Side-chain swaps in a minibinder for 6-carboxy-5,6,7,8-tetrahydropterin synthase

The target is 6-carboxy-5,6,7,8-tetrahydropterin synthase from Chloroflexota.

Target sequence: MSGSFQVRVEGVQFAAAHCATIGETCEPMHGHSYEVAAEVDGALAENSWVVDFVELKSILRKLCHELDHRFMLQTESRILKIESREGEWEVRTPAGAVYVLPASDVVALPIDNTTAERLAQWLSGRVWQAVGKKAVNNIKAVTVEVWEGPGQRAAHRRERLPVD

Starting binder sequence: GIPTSYPREEVRKAIRDVREVFKEKGITKYEKYLDKAEKPVNSSVRVPYSTVEQILDIYFSAGLSIDLLRKEVDFLRDV

Modelled complex:
């Protein structure tokens, strides 16, 4: 598999709230207008495409829509005390703050913190799976980039597992 | 939303089906990754999403279509 081509889509946005943890503390709840880009590396397939731009952008838009206008909740946190009950989530911080959020306003993510790095990792996995479900064997890697604001991004690259 | 964990028995079925497809296709190079992913499955009643993600990454790395998996592991289609 010699991947020498790249396809990139960008300019997809979502606005979401979160409270990331820093050491043994939790920042106050706040939000960002996130920007997201996805890049696919691979060889050419049928139609001399690595992947269809329209389809890749559609995948990324759908994933961002799942996060948009939601509180992103890191369910794997070792710092937050999180309880789910009928119709709502309860989140307790180490400092004793309590958030009670309607379940419809929350997107639970299986990550330990809502950092840009972990969001990039989450989204790159989702893009990889969406592309992989189409049995495209020409794809070498997927990278997702996440901006929390201008000039600052985190990225995560997923590669086809090596087989030495 | 996507579940943050899965029943152990569903994940065991998924691993078994993936191994059967690998066997049918003559794919041996990815078995080491399945062995690693399977280790934590036996230690908990609920398997974390990250383990299921690993299984899918292994399967797609082998270049295989999701349609080759059996219907009883349809939860993988939703991940």
């Amino acid at each position: 598999m010699s991947g020498s081509f790249q396809v990139r889509v960008e300019g997809v946005q979502f606005a979401a709230a979160h409270c990331a943890t820093i050491g043994e503390t939790c920042e106050p709840m706040h939000g960002h207008s996130y920007e997201v880009a996805a890049e696919v590396d691979g060889a050419l397939a049928e139609n001399s495409w690595v992947v269809d731009f329209v389809e890749l952008k559609s995948i990324l838009r759908k994933l961002c829509h799942e996060l948009d206008h939601r509180f992103m909740l890191q369910t794997e946190s070792r710092i937050l005390k999180i309880e789910s009950r009928e119709g709502e989530w309860e989140v307790r911080t180490p400092a004793g703050a309590v958030y009670v959020l309607p379940a419809s306003d929350v997107v639970a993510l299986p990550i330990d913190n809502t950092t840009a790095e972990r969001l990039a990792q989450w989204l790159s996995g989702r893009v990889w799976q969406a592309v992989g479900k189409k049995a495209v064997n020409n794809i070498k890697a997927v990278t997702v980039e996440v901006w929390e604001g201008p000039g600052q991004r985190a990225a995560h690259r997923r590669e086809r597992l090596p087989v030495d | 939303g996507i579940p943050t964990s899965y029943p152990r028995e569903e994940v065991r079925k998924a691993i078994r089906d993936v191994r059967e497809v690998f066997k049918e296709k003559g794919i041996t190079k990815y078995e080491k990754y399945l062995d690693k992913a399977e280790k934590p499955v036996n230690s908990s009643v609920r398997v974390p999403y990250s383990t299921v993600e690993q299984i899918l990454d292994i399967y797609f790395s082998a270049g295989l279509s999701i349609d080759l998996l059996r219907k009883e592991v349809d939860f993988l289609r939703d991940v």

Every structure and effect reported here comes from computation rather than measurement.

The first binder mutant, T4K/K29F/L56Q/S61Q, gives a large predicted loss. In the parent sequence, T4 rests against target T75 and P110, K29 against V163 and L56 against Q129, while S61 hydrogen-bonds to R160 and the L161 backbone. The mutant cannot be placed reliably, so the responsible swap is unknown.

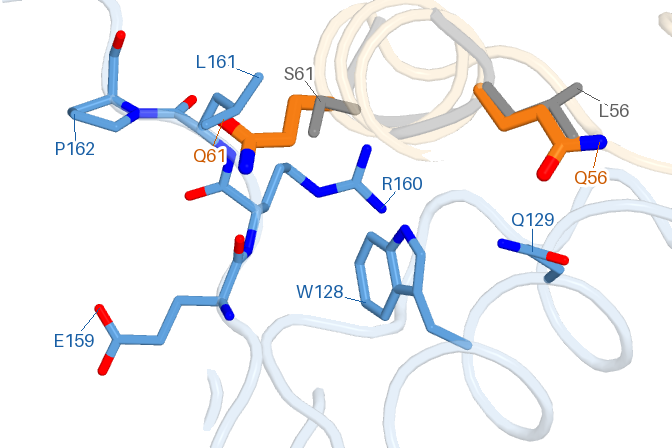
S61Q and L56Q laid onto the parent pose near target W128, Q129, R160 and L161, with old side chains gray, new ones orange and target residues blue. Only one of the repeated predictions is pictured each time, with dashes for its possible hydrogen bonds; some don't hold up in repeat predictions, and the text doesn't count them.

L56M/F60E also ranks far lower. On the binder's third helix, L56 touches target Q129, and F60 lies across W128, Q129, G132 and K133. Trading that ring for a charge may remove useful packing, but the mutant's pose is too uncertain to tell.

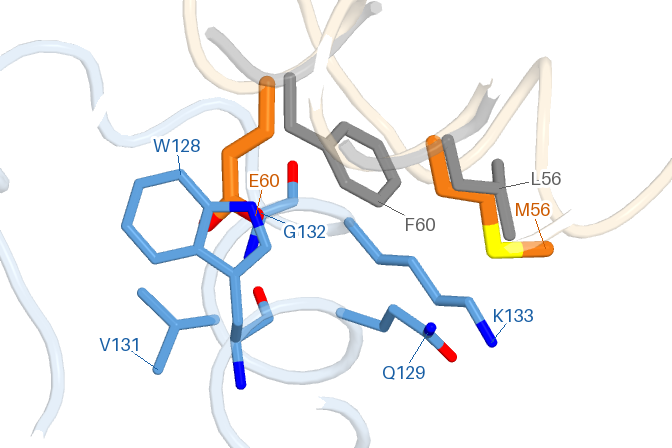
F60E and L56M laid onto the parent pose beside target W128, Q129, G132 and K133.

S65P/I66L leaves predicted affinity about unchanged. The loop proline sits more closely against target A135 than serine did, and leucine meets K133 just as isoleucine did. Binder S61 loses its packing on R160, and the parent sequence stays.

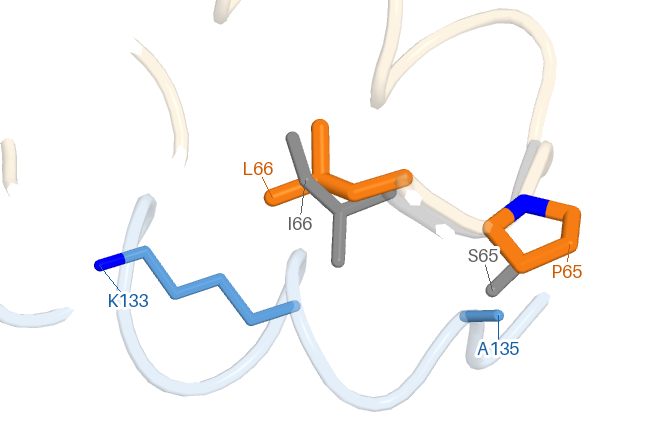
I66L and S65P with target K133 and A135.

L56N/F60P/L64I/D78P is expected to hurt. Binder N56 still touches target Q129, but P60 retains only W128 from the patch phenylalanine covered, along with its backbone bond to R160, and I64 makes no lasting contact. P78 gains packing on Q129, A130 and K133, apparently too little to compensate. Proline can also strain a helix.

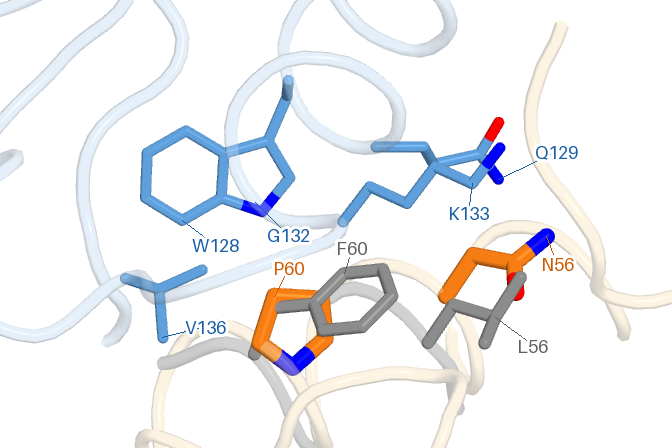
F60P and L56N with target W128, Q129, G132 and K133.

Predicted affinity decreases with Y49V/E53N. Binder Y49 spans target P110 and W122 and hydrogen-bonds to Q129, whereas the short valine reaches only P110. N53 forms hydrogen bonds with Q129 but gives up the salt bridge to R158. Either lost interaction could matter.

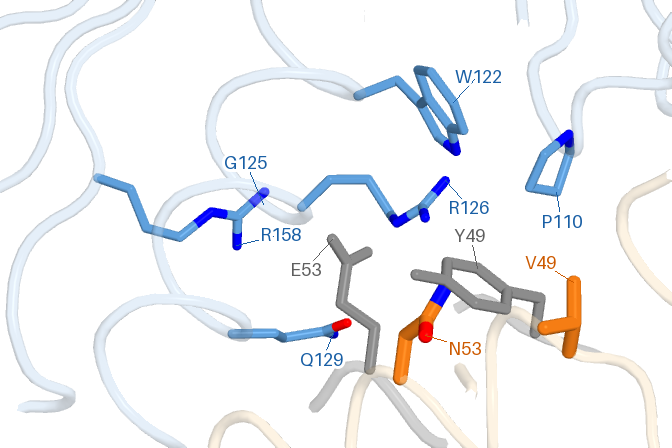
Y49V and E53N with target P110, W122, Q129 and R158.

K32Q/E53L brings a large predicted loss. Binder K32 only grazed target D164, which makes position 53 the likelier cause: leucine leans on Q129 but cannot pair with the positive R158. Near the binder's N-terminus, I2 also leaves W122 and R126, and T4 leaves T75.

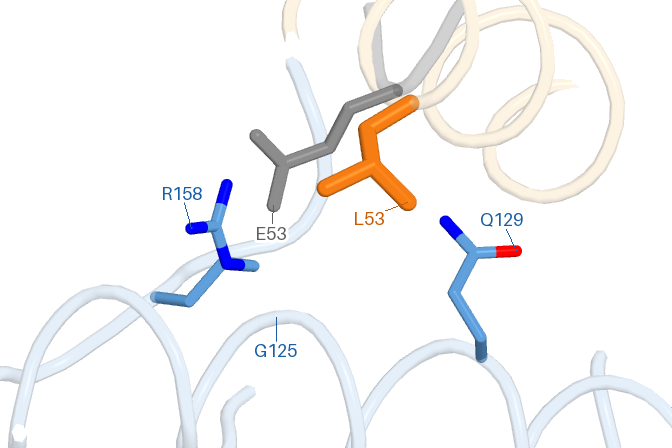
E53L with target G125, Q129 and R158.

T4S/Y49L ranks lower. Without threonine's methyl group, binder position 4 no longer holds against target T75 and P110. L49, like valine, keeps P110 but misses W122 and Q129, suggesting that hydrophobicity alone cannot replace tyrosine's reach and hydroxyl. The salt bridge from binder E53 to R158 disappears too.

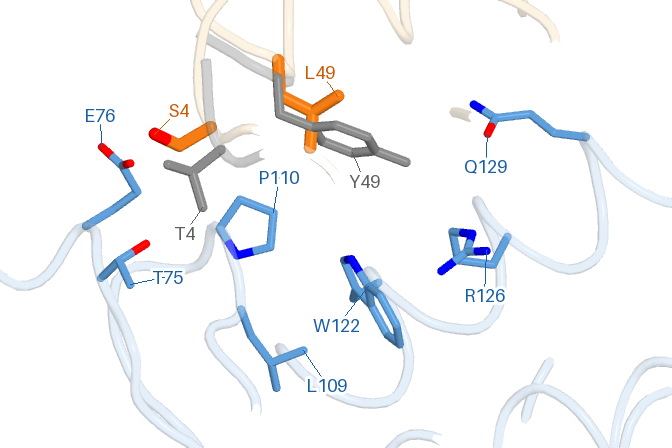
Y49L and T4S with target T75, P110, W122 and Q129.

With Y49W/E53A/I58N/F60R, predicted affinity falls sharply. These swaps alter much of the third helix's binding face, removing the hydroxyl that bonds to target Q129, the acid paired with R158, and the nonpolar groups against L161 and W128. No dependable pose emerges to separate their effects.

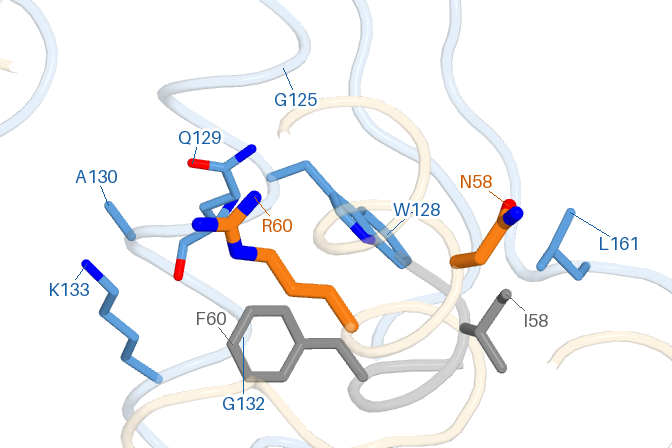
F60R and I58N laid onto the parent pose near target W128, Q129, K133 and L161.

I2L/S61H is expected to hurt badly. Binder I2 lies on target W122 and R126, and S61 fits closely against R160 and L161. Histidine may be too bulky for the serine's place, though the mutant's placement is uncertain and I2L could contribute.

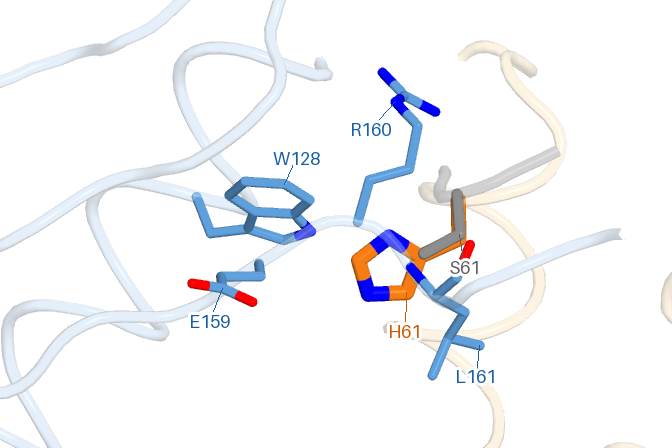
S61H with target W128, E159, R160 and L161.

F60Q/I66L produces a predicted gain. Binder Q60 still packs on target W128 and G132, and adds hydrogen bonds to W128, including its backbone, that the phenyl ring could not make. L66 now lies against Q129 and G132 and pairs backbone to backbone with G132 and K133. Binder S65 and D67 also bond to the K133 backbone, while R77 lets go of that residue. Since I66L made no net difference alongside S65P, glutamine may be what lets this segment settle, but it is not tested alone. This mutant becomes the parent sequence.

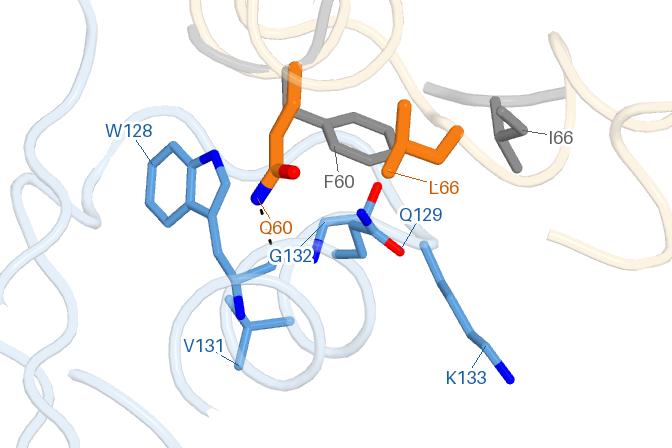
F60Q and I66L with target W128, Q129, G132 and K133.

S61F/L66I ranks far below the new parent. Binder F61 adds packing on target W128 and R160 but lacks serine's hydrogen bond to the L161 backbone. Returning to isoleucine at 66 loses the backbone pairing with G132 and K133, and binder Y49 and L56 lose contacts with Q129. The added nonpolar surface seems a poor exchange for these interactions.

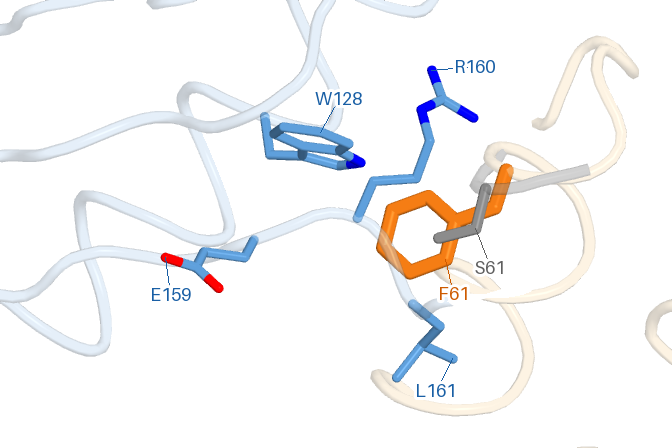
S61F with target W128, R160 and L161.

A large predicted loss follows K29V/L56G. Valine keeps the loop's contact with target V163, but glycine has no side chain to lay on Q129 and may loosen the third helix. Hydrogen bonds from binder Y49 to Q129 and L66 to K133 vanish, and binder R70 approaches the like-charged K133.

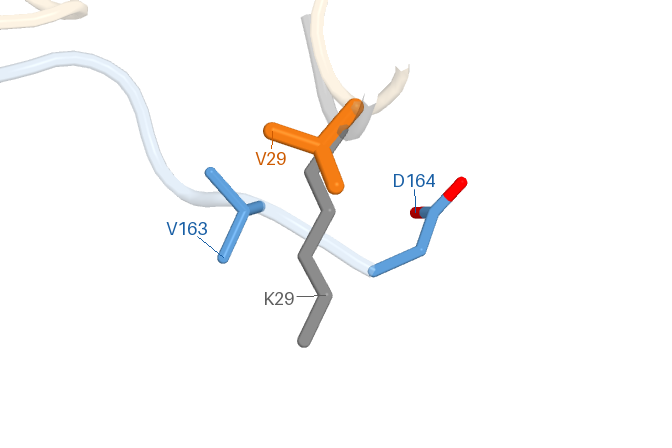
K29V with target V163 and D164.

Predicted affinity increases with K29Q/Q54L. Binder Q29 touches target V163 as lysine did, L54 only brushes L161, and binder K32 loses a salt bridge to D164. The contacts do not explain the gain. Both swaps enter the parent sequence.

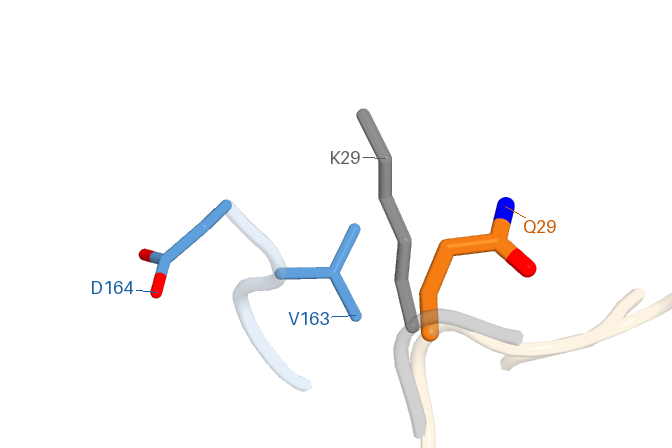
K29Q with target V163 and D164.

S5E/R70E ranks lower. On the binder's fourth helix, E70 forms a salt bridge with target K133, which arginine hardly reached, but binder L66 loses its backbone bond to that same lysine. Position 5 stays clear of the target before and after. A new charge pair evidently does not ensure a better prediction, and neither swap is kept.

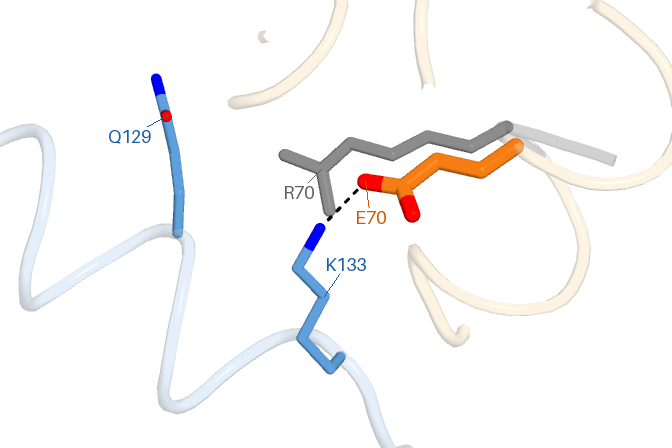
R70E with target Q129 and K133.

Y30R/A62Q/L66H/D67W gives a steep predicted loss. In the parent, binder Y30 rests on target V163, A62 is at the edge of the interface, and L66 and D67 pair with the backbone around G132 and K133. Larger rings might disrupt that pairing, but there is no trustworthy pose to check.

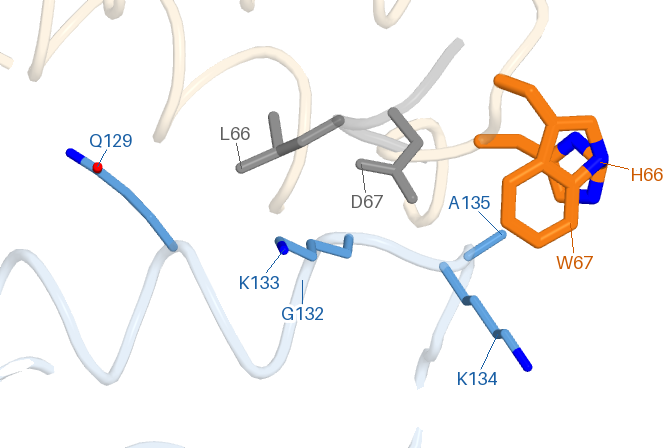
L66H and D67W laid onto the parent pose near target Q129, G132, K133 and K134.

D17V/P40G/S65P/R70E is expected to help. Binder P65 gives up serine's hydrogen bond to target K133 but stays against K134 and A135. E70 again forms a salt bridge with K133, this time with L66 keeping its backbone bonds and also packing on that lysine, while binder D67 gains a salt bridge to K134. Proline may hold the loop in a shape that suits both acids. V17 and G40 do not touch the target, though indirect effects are possible. S65P and R70E each appeared earlier without a gain, so the credit belongs to the combination, and all four swaps join the parent sequence.

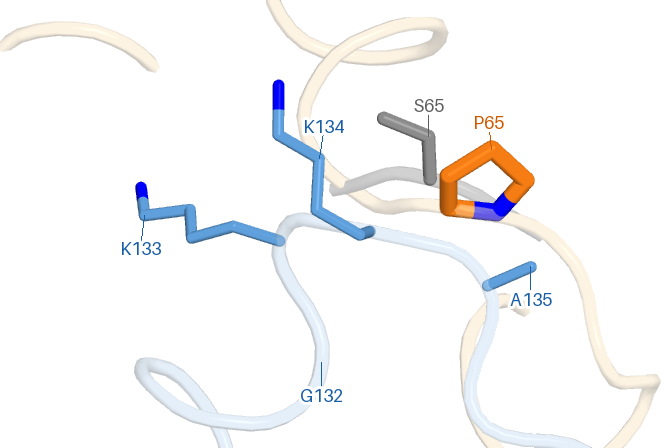
S65P with target G132, K133, K134 and A135.

Y30E/D57E/Q60H/A62S lowers predicted affinity sharply. Binder E30 hardly reaches target V163, where tyrosine packed. E57 forms a salt bridge with R158 but abandons aspartate's hydrogen bond to W128 and its contact with L161. H60 still bonds to W128, yet loses the W128 backbone, G132 and R160. S62, like alanine, only skims R160. The lost close contacts plausibly outweigh the new charge pair, and the parent stays.

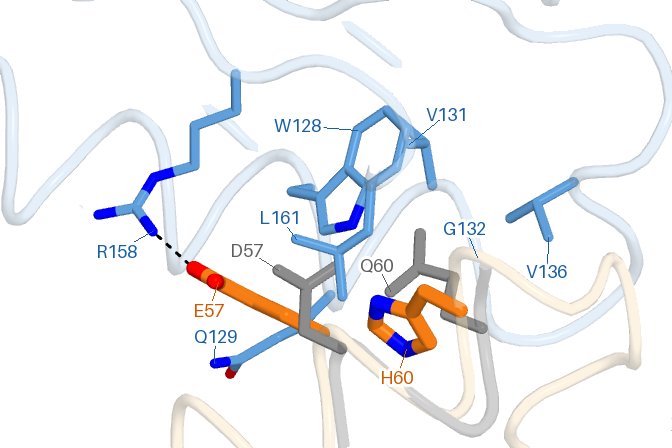
Q60H and D57E with target W128, G132, R158 and L161.

The best design overall carries D17V/K29Q/P40G/Q54L/F60Q/S65P/I66L/R70E. It ranks far higher than the starting binder, and its interface is predicted with confidence.

Final binder sequence: GIPTSYPREEVRKAIRVVREVFKEKGITQYEKYLDKAEKGVNSSVRVPYSTVELILDIYQSAGLPLDLLEKEVDFLRDV

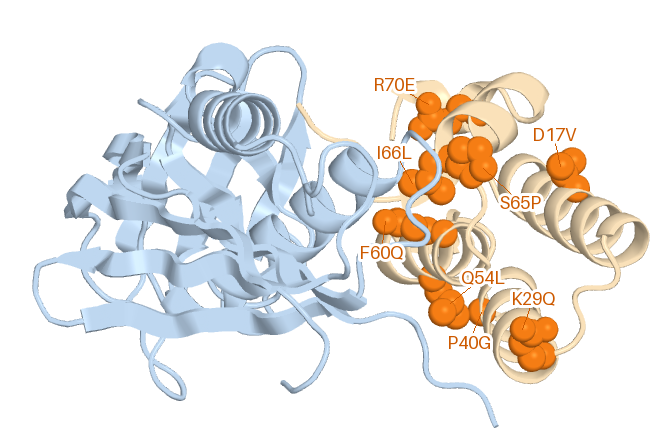
The final complex, with the target pale blue, the binder pale orange and side chains that differ from the start as orange spheres.

The predictions favor a binder whose third helix combines packing with well-placed polar groups. That means tyrosine at 49 to cover target P110 and W122 and bond to R126 and Q129, glutamate at 53 for R158, and leucine at 56 against Q129. Aspartate at 57 and glutamine at 60 supply hydrogen bonds to W128, while I58 packs on L161 and a small serine at 61 bonds to its backbone.

Just beyond that helix, the favored arrangement is proline at binder position 65, leucine at 66 and acids at 67 and 70, which together engage the target's G132 and K133 backbone and the charges of K133 and K134. At the edges, binder I2 and T4 cover target W122 and the T75/P110 patch, and Q29, Y30 and Y33 lie along L161 to V163.

The predictions argue against bulk at binder position 61, aliphatic replacements for Y49, removing the acid at 53, replacing L56, and charged residues, proline or histidine at 60. New salt bridges look unhelpful when they come at the cost of backbone hydrogen bonds. Because every mutant combines swaps, these preferences are inferences about individual positions.